Designing an antibody Fv against a Streptomyces chagasin domain protein

How can an antibody grip a surface of strands and loops where charged side chains lie beside nonpolar ones? Burying nonpolar surface is favorable, but burying a charge is costly without a partner. That is the problem posed by this site on a proteinase inhibitor I42 chagasin domain-containing protein from Streptomyces. All structures and binding outcomes here come from computation, and none is measured.

Target sequence: MGGSVGEVRVSARDSLVRVRAGDDVVVELPENPSTGYRWEITGIEGLDVTGDDHTPAPPGPAGAELVGAGGTRVLRLRAEKAGEGRLELAYRRPWEAEGENEGEYALRVTVV

Starting Fv: VH: QVQLVQSGAEVKKPGSSVKVSCKASGGFFLNLPISWVRQAPGQGLEWMGGILPLFDRTNYAQKFQGRVTITADESTSTAYMELSSLRSEDTAVYYCARVGGGIGGGRGLAVWGQGTMVTVSS VL: QSVLTQPPSVSGAPGQRVTISCTGGNSNIGSLRAVHWYQQLPGAAPKLLIYGKTNRASGVPDRFSGSQSGTSASLAITGLQADDEADYYCQSLDSSGKLRFFGGGTQLTVL

The two are predicted to dock like this:
Amino acid sequence: MGGSVGEVRVSARDSLVRVRAGDDVVVELPENPSTGYRWEITGIEGLDVTGDDHTPAPPGPAGAELVGAGGTRVLRLRAEKAGEGRLELAYRRPWEAEGENEGEYALRVTVV
Amino acid sequence: QVQLVQSGAEVKKPGSSVKVSCKASGGFFLNLPISWVRQAPGQGLEWMGGILPLFDRTNYAQKFQGRVTITADESTSTAYMELSSLRSEDTAVYYCARVGGGIGGGRGLAVWGQGTMVTVSS
Amino acid sequence: QSVLTQPPSVSGAPGQRVTISCTGGNSNIGSLRAVHWYQQLPGAAPKLLIYGKTNRASGVPDRFSGSQSGTSASLAITGLQADDEADYYCQSLDSSGKLRFFGGGTQLTVL
């Protein structure tokens, strides 16, 4: 019986989320690819990545697209089993050494 | 307006333990690392260790391994540093400090508590 | 063991430029991880000035600047003011990226 299951969205303000087994967790974080910085997964447990997208910033005033404007990284995760899920991200340039991060994000997912 | 507010000064005898608290307010707690840094009178800054509260993940400087325990309490947004087997050399101001997260500062310690004086004397 | 070496003291006259060096030890192969700089005024907690080699923290005037190359980092202060008289610390991470180490500190005197 495969129906659509719940979707829980989280942002930089969220560190904890509670979901049911089979739900999607959608992580939305600011990201400006023009700078070379990207959110990279540095740790993941109890969650499966099912989508990985970048949504550009909305157009500026009068509809003009802003050069160099940031956007939103959208990671979709599936929580298949009851228990605890964990996600860790680093905001860095992929070619730079670990420890050159400009940001970090961590999320704990309680799956019931 | 992120703030770190620490517990008050303490006077301790050699051989005892001290536990200093650091309460975070006005911002995130669980997903930002908190460090403990001490400064003996007239001396420099010395990093002791840190915790990522969300996962209860700790790292300790080798000098303090075995004597320091850093913990966090999710329900009160408070980190703790406990130093055991105190000696006169442990007399210092103890700071908690945190990365800035959304307020900038990268991996620098952008937010500092006011410090807690711990005096160890007979 | 990571060691960050700073001069114990530096001095300069009002309006002048000074630099404070921060040199990494041999525990890291080839280079020093990104250095952060802190100012500590008398009786106060430290304050972040520079992070990630060159970035100024919020509210820090542009007369403070950082640079880093190889195993060495430098904090430059131009237009010295009496209120710049303080202790300055560099700080970096060890090779694992998990442990932090401060330099010994530099006392700046404005004469």
């Amino acid at each position: 019986m495969g129906g659509s299951v719940g979707e829980v969205r989280v942002s930089a303000r969220d560190s904890l989320v509670r979901v049911r087994a089979g739900d999607d967790v959608v992580v939305e974080l600011p990201e400006n690819p023009s700078t070379g910085y990207r959110w990279e997964i540095t740790g993941i447990e109890g969650l499966d990545v099912t989508g990985d997208d970048h949504t550009p910033a909305p157009p500026g005033p009068a509809g003009a697209e802003l050069v160099g404007a940031g956007g939103t990284r959208v990671l979709r995760l599936r929580a298949e089993k009851a228990g605890e899920g964990r996600l860790e991200l680093a905001y860095r340039r992929p070619w730079e050494a670990e420890g050159e991060n400009e940001g970090e994000y961590a999320l704990r997912v309680t799956v019931v | 307006q992120v703030q770190l507010v620490q517990s008050g000064a303490e006077v301790k005898k050699p051989g005892s333990s001290v536990k200093v608290s650091c309460k975070a307010s006005g911002g995130f707690f669980l997903n930002l690392p908190i460090s403990w840094v001490r400064q003996a009178p007239g001396q420099g800054l010395e990093w002791m260790g840190g915790i990522l509260p969300l996962f209860d993940r700790t790292n300790y400087a080798q000098k303090f391994q075995g004597r320091v325990t850093i913990t966090a309490d999710e329900s009160t947004s408070t980190a703790y540093m406990e130093l055991s087997s105190l000696r006169s050399e442990d007399t210092a101001v103890y700071y908690c400090a945190r990365v800035g997260g959304g307020i900038g500062g990268g991996r620098g310690l952008a937010v500092w508590g006011q410090g807690t004086m711990v005096t160890v004397s007979s | 063991q990571s060691v960050l070496t700073q001069p114990p003291s530096v001095s300069g006259a009002p309006g002048q430029r000074v630099t404070i060096s921060c040199t990494g030890g041999n525990s890291n192969i080839g280079s020093l991880r990104a250095v952060h700089w802190y100012q500590q005024l008398p009786g106060a907690a430290p304050k972040l000035l520079i992070y990630g080699k060159t970035n100024r923290a919020s509210g820090v005037p542009d007369r403070f600047s950082g640079s880093q190359s190889g195993t060495s980092a430098s904090l430059a202060i131009t237009g010295l003011q009496a209120d710049d008289e303080a202790d300055y610390y560099c700080q970096s991470l060890d090779s694992s990226g998990k442990l932090r180490f401060f330099g010994g500190g530099t006392q700046l005197t404005v004469l």

Binder residues carry H: for the heavy chain or L: for the light chain, target residues have no prefix, and numbering is sequential along each chain. Each variant is built on, and compared with, the best design so far.

Variant 1. Does H:F28W/H:L30E/H:L52V make the binder stick better to the target? Result: No, predicted binding is far worse. In CDR-H1, H:F28 normally rests against R13 and H:L30 against L16, while H:L52 in CDR-H2 only grazes E88. The variant has no reliable pose. Placing a charge beside nonpolar L16 may be costly, but the substitutions cannot be judged separately.

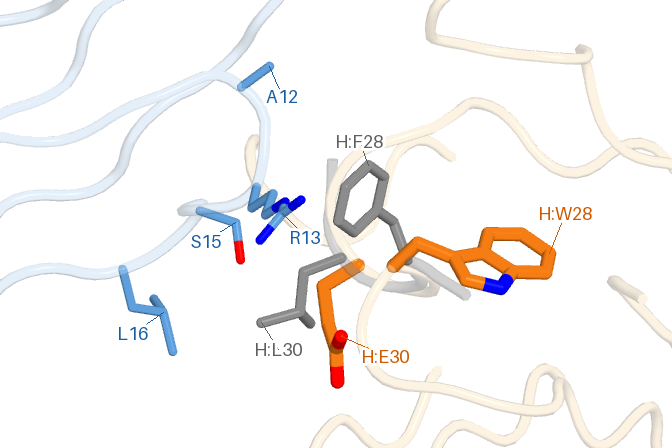
H:F28W and H:L30E near R13, S15 and L16, overlaid on the earlier pose, with old side chains gray, new ones orange and target residues blue. Dashes in these pictures mark polar contacts in a single prediction; the text goes by what most predictions agree on, which may be fewer bonds.

Variant 2. How would binding shift with H:L54Y/L:A34Y? Result: It is predicted to weaken sharply. H:L54 in CDR-H2 lies along A106, L107 and R108 and hydrogen-bonds to R108 through the backbone; L:A34 in CDR-L1 just brushes E100. Either tyrosine could be too bulky, though the variant's placement is too uncertain to tell.

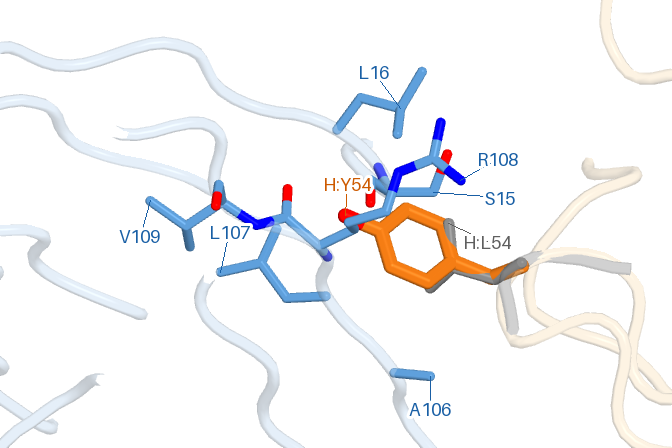
H:L54Y near A106, L107 and R108, overlaid on the earlier pose.

Variant 3. Does H:F55I/L:R33N leave the target bound more firmly? Result: No, far less firmly in the prediction, with no dependable pose. The H:F55 ring in CDR-H2 covers R86, E88 and A106, and L:R33 in CDR-L1 hydrogen-bonds to the E98 backbone. Isoleucine lacks the flat face and asparagine the reach, so either might be responsible.

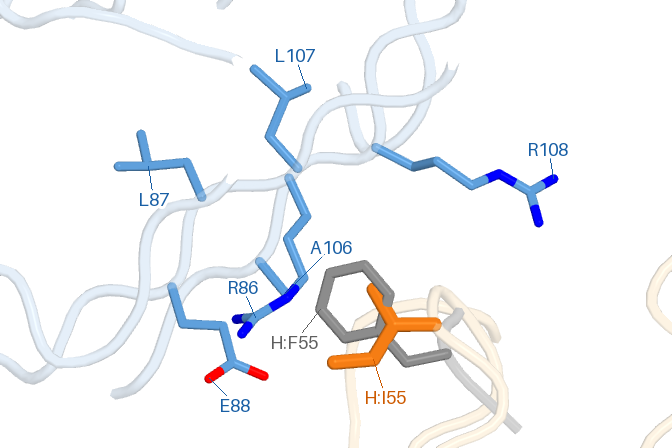
H:F55I beside R86, E88 and A106.

Variant 4. Does H:N31A/L:N55K render the binder less effective? Result: Yes, it is predicted to be much less effective. H:N31 in CDR-H1 sits against S15 and A106, whereas L:N55 in CDR-L2 hardly meets E102. Losing the more engaged amide is a plausible cause, but the lysine is not cleared, and no convincing complex emerges.

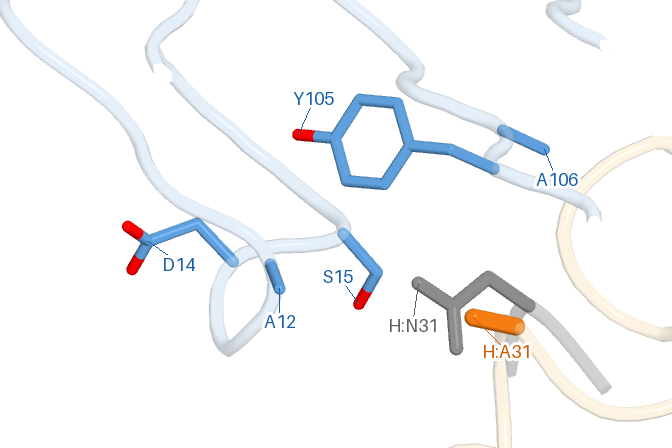
H:N31A near S15 and A106, overlaid on the earlier pose.

Variant 5. Does H:F28L/H:L54Y/L:R33S improve the binder's hold? Result: No, computed binding is far worse, and the pose is uncertain. The substitutions alter the side chains facing R13, the A106 to R108 strand and the E98 backbone. H:L54Y also appears in variant 2, which makes it suspect without isolating it.

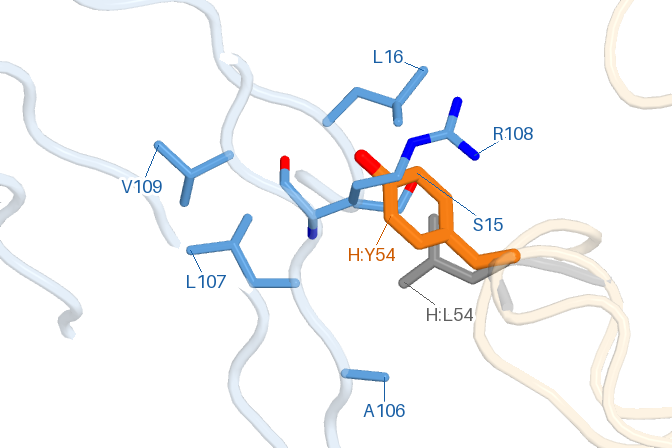
H:L54Y among L16, A106, L107 and R108, overlaid on the earlier pose.

Variant 6. What would H:F28D/L:R33K do to binding? Result: It is predicted to strengthen, and both substitutions carry forward. H:D28 gives up the ring's contact with R13 and only skims S15, while L:K33 keeps the hydrogen bond to the E98 backbone. The new contacts arise in CDR-H3: H:I103 settles against W39 and Y91, and H:G106 forms a backbone-to-backbone hydrogen bond with E102. The benefit seems indirect and cannot be assigned to either substitution.

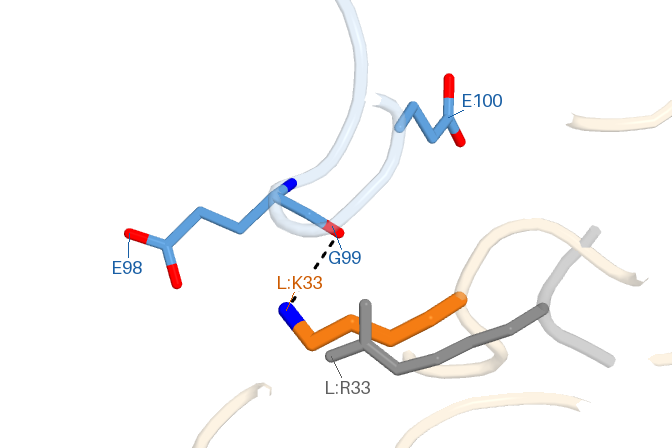
L:R33K beside E98, G99 and E100.

Variant 7. Is the target held more firmly after H:L30Y? Result: No, less firmly in the model. Tyrosine lies against L16 just as leucine does, so the contacts do not explain the decline. A compact aliphatic side chain may simply fit better.

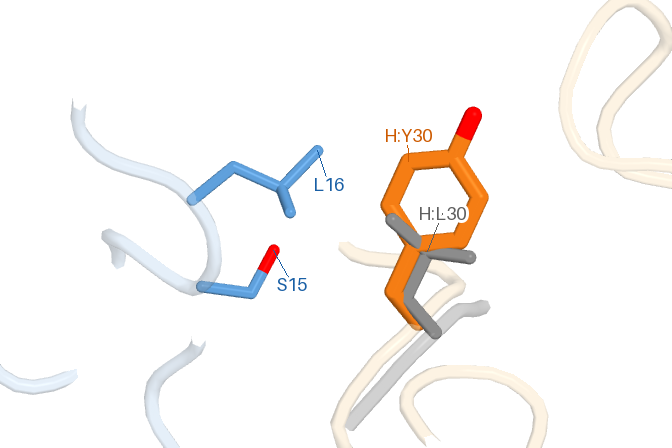
H:L30Y beside S15 and L16.

Variant 8. Does H:I103Y make the binder less effective? Result: Yes, predicted binding falls. Isoleucine touches W39 and Y91; tyrosine keeps W39 but trades Y91 for P30. The longer, flat side chain probably suits this aromatic patch less well than a compact, branched one.

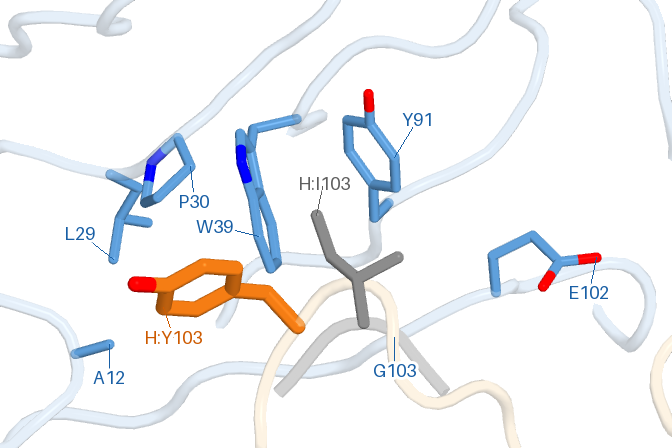
H:I103Y near P30, W39 and Y91.

Variant 9. Does the binder stick better with H:F55D? Result: No, predicted binding is worse. Phenylalanine spreads over R86, E88, A106 and R108, whereas aspartate makes no lasting contact and the binder adopts a different pose. Despite the arginines, this spot appears to favor a ring lying across the side chains' carbon stems. E88 may also repel the new charge.

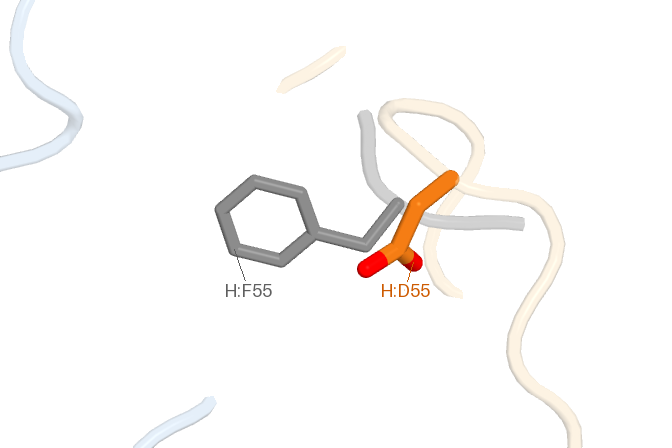
H:F55D, with the old binder overlaid on the new pose and no target residue close enough to draw.

Variant 10. How would binding respond to H:F55Y/L:S95T? Result: It is predicted to weaken greatly, with no trustworthy pose. Tyrosine adds only a hydroxyl to the ring covering R86, E88, A106 and R108, and L:S95 in CDR-L3 has just a glancing contact with E98. The hydroxyl may find no room or partner, but the threonine could also contribute.

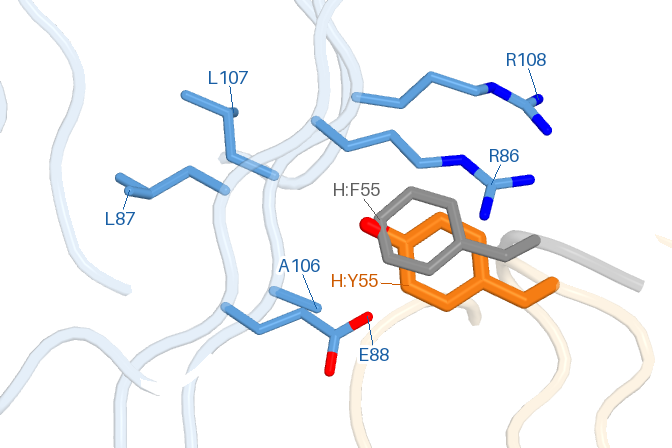
H:F55Y beside R86, E88, A106 and R108.

Variant 11. Does H:G104I leave the target more firmly bound? Result: Yes, more firmly by prediction, and it is kept. This CDR-H3 glycine scarcely reaches E102, but isoleucine nestles against W39 and Y91. Its neighbor H:I103 leaves Y91, picks up A12 and Y105, and forms a backbone-to-backbone hydrogen bond with the target's E104. Fuller burial of the aromatic patch probably explains the gain.

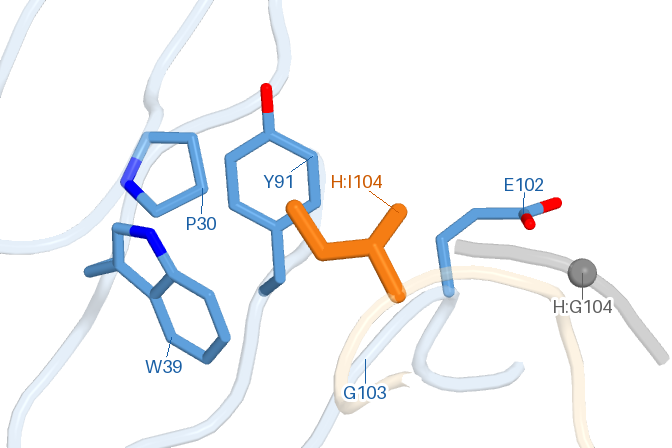
H:G104I near W39, Y91 and E102, with the old binder overlaid on the new pose.

Variant 12. Does H:L32F/H:D56G/H:L109F render the binder less effective? Result: No, it is predicted to be more effective, and all three carry forward. These positions, in CDR-H1, CDR-H2 and CDR-H3 respectively, make no consistent target contact before or after. Contacts therefore do not explain the gain, which might come from better support for the loops.

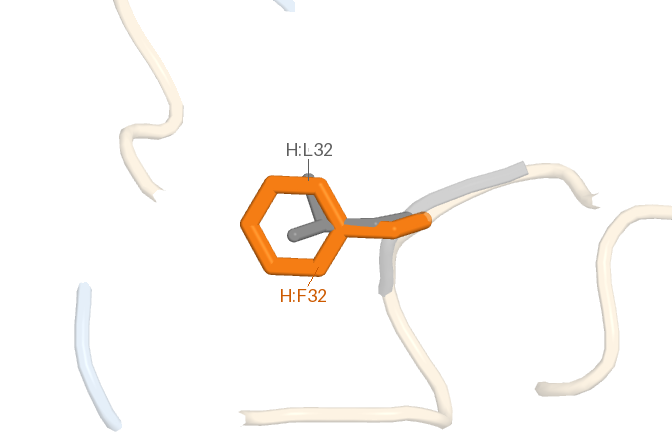
H:L32F, with no target residue close enough to draw.

Variant 13. Does H:L30M/H:R57H help the binder stick? Result: No, modelled binding is far worse, and no reliable pose remains. H:L30 rests on S15 and L16, and H:R57 in CDR-H2 forms a salt bridge with E88. Histidine is shorter and mostly uncharged, so loss of that bridge is plausible, although the more flexible methionine may share the blame.

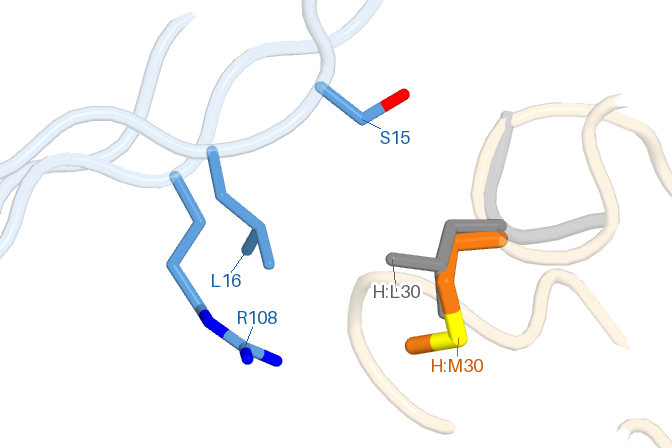
H:L30M near S15 and L16, overlaid on the earlier pose.

Variant 14. How would binding shift with H:I104G? Result: It is predicted to weaken sharply. Isoleucine by now covers P30, W39 and Y91, while the restored glycine only brushes E102. H:G105 and H:G106 also lose their backbone hydrogen bonds with E102, and H:L54 parts from L16. The isoleucine appears to steady the loop as well as cover the patch.

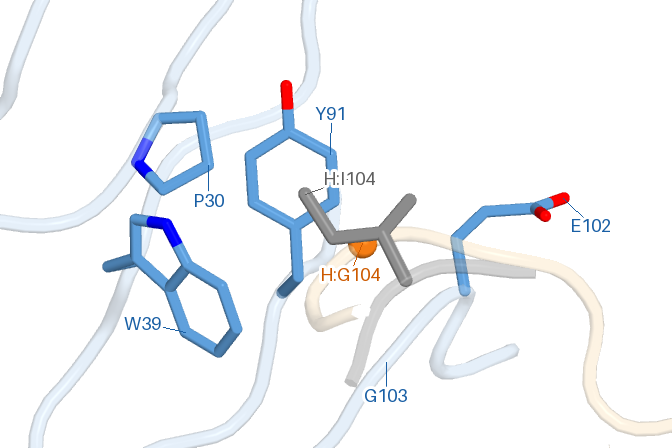
H:I104G near P30, W39, Y91 and E102.

Variant 15. Is the target bound more firmly with H:A110G/L:T54S? Result: No, about as firmly in the prediction, so the best design so far stands. Each substitution removes a methyl group, in CDR-H3 and CDR-L2 respectively, at a position with no persistent target contact in either form.

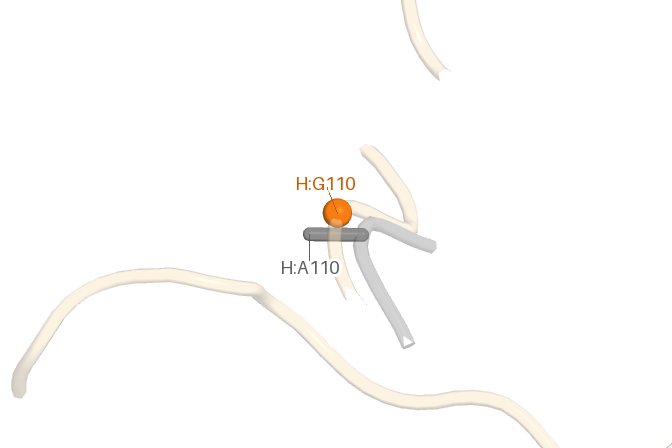
H:A110G, with no target residue close enough to draw.

Variant 16. Does H:I104N leave the binder less effective? Result: Yes, predicted binding drops steeply. Asparagine keeps no stable hold on P30, W39 or Y91, and H:G105 loses its backbone hydrogen bond with E102. Since asparagine is not much smaller than isoleucine, this and the glycine result suggest that the patch needs nonpolar bulk.

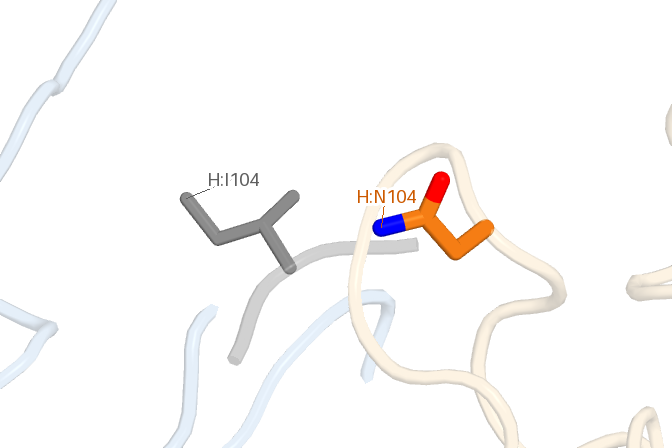
H:I104N, with the old binder overlaid on the new pose and no target residue close enough to draw.

Variant 17. Does H:N31S/H:L54E make the binder stick better? Result: No, predicted binding is far worse, and the placement is uncertain. At this stage H:N31 hydrogen-bonds to S15 and the A106 backbone, and H:L54 is tucked among S15, L16, A106, L107 and R108. Serine may be too short for those bonds, and glutamate may bury a charge in largely nonpolar surroundings; the effects cannot be separated.

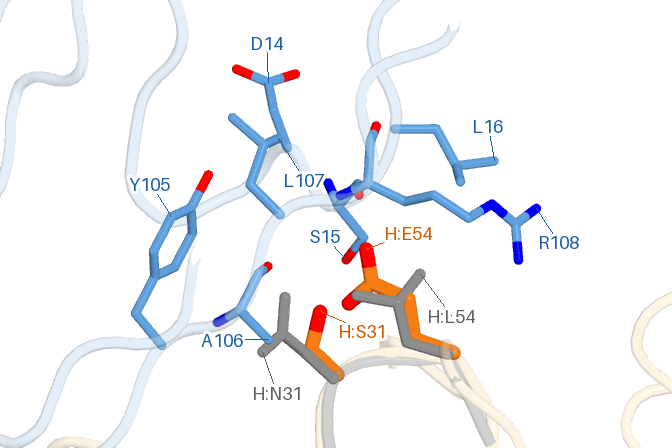
H:N31S and H:L54E near S15, L16, A106 and R108, overlaid on the earlier pose.

The best design overall is variant 12, which carries H:F28D/H:L32F/H:D56G/H:G104I/H:L109F/L:R33K. It has a confidently modelled interface and is predicted to bind far better than the starting Fv.

Final Fv: VH: QVQLVQSGAEVKKPGSSVKVSCKASGGDFLNFPISWVRQAPGQGLEWMGGILPLFGRTNYAQKFQGRVTITADESTSTAYMELSSLRSEDTAVYYCARVGGGIIGGRGFAVWGQGTMVTVSS VL: QSVLTQPPSVSGAPGQRVTISCTGGNSNIGSLKAVHWYQQLPGAAPKLLIYGKTNRASGVPDRFSGSQSGTSASLAITGLQADDEADYYCQSLDSSGKLRFFGGGTQLTVL

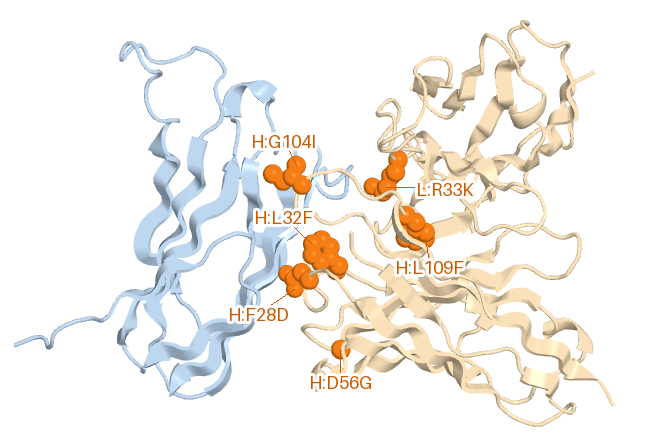
The final complex, with the target pale blue, the binder pale orange and the side chains that differ from the start as orange spheres.

What does this target want from a binder? The predictions favor branched, nonpolar side chains in CDR-H3: H:I104 on P30, W39 and Y91, and H:I103 on A12, W39 and Y105, with the loop's backbone bonded to E102 and E104. They also favor leucine at H:30 against L16 and phenylalanine at H:55 across R86, E88, A106 and R108. Aliphatic H:L54 and the amide of H:N31 look worth keeping, although they are only ever changed in combination.

Polar contacts complete the modelled interface. H:R57 pairs with E88, framework H:E74 with R108 and H:R107 with E104, while L:K33 reaches the E98 backbone. None of these is tested alone.

The predictions most clearly disfavor glycine or asparagine at H:104, tyrosine at H:30 or H:103, and aspartate at H:55. More tentatively, they argue against any replacement tried at H:31, H:54 or H:57, and against isoleucine or tyrosine at H:55.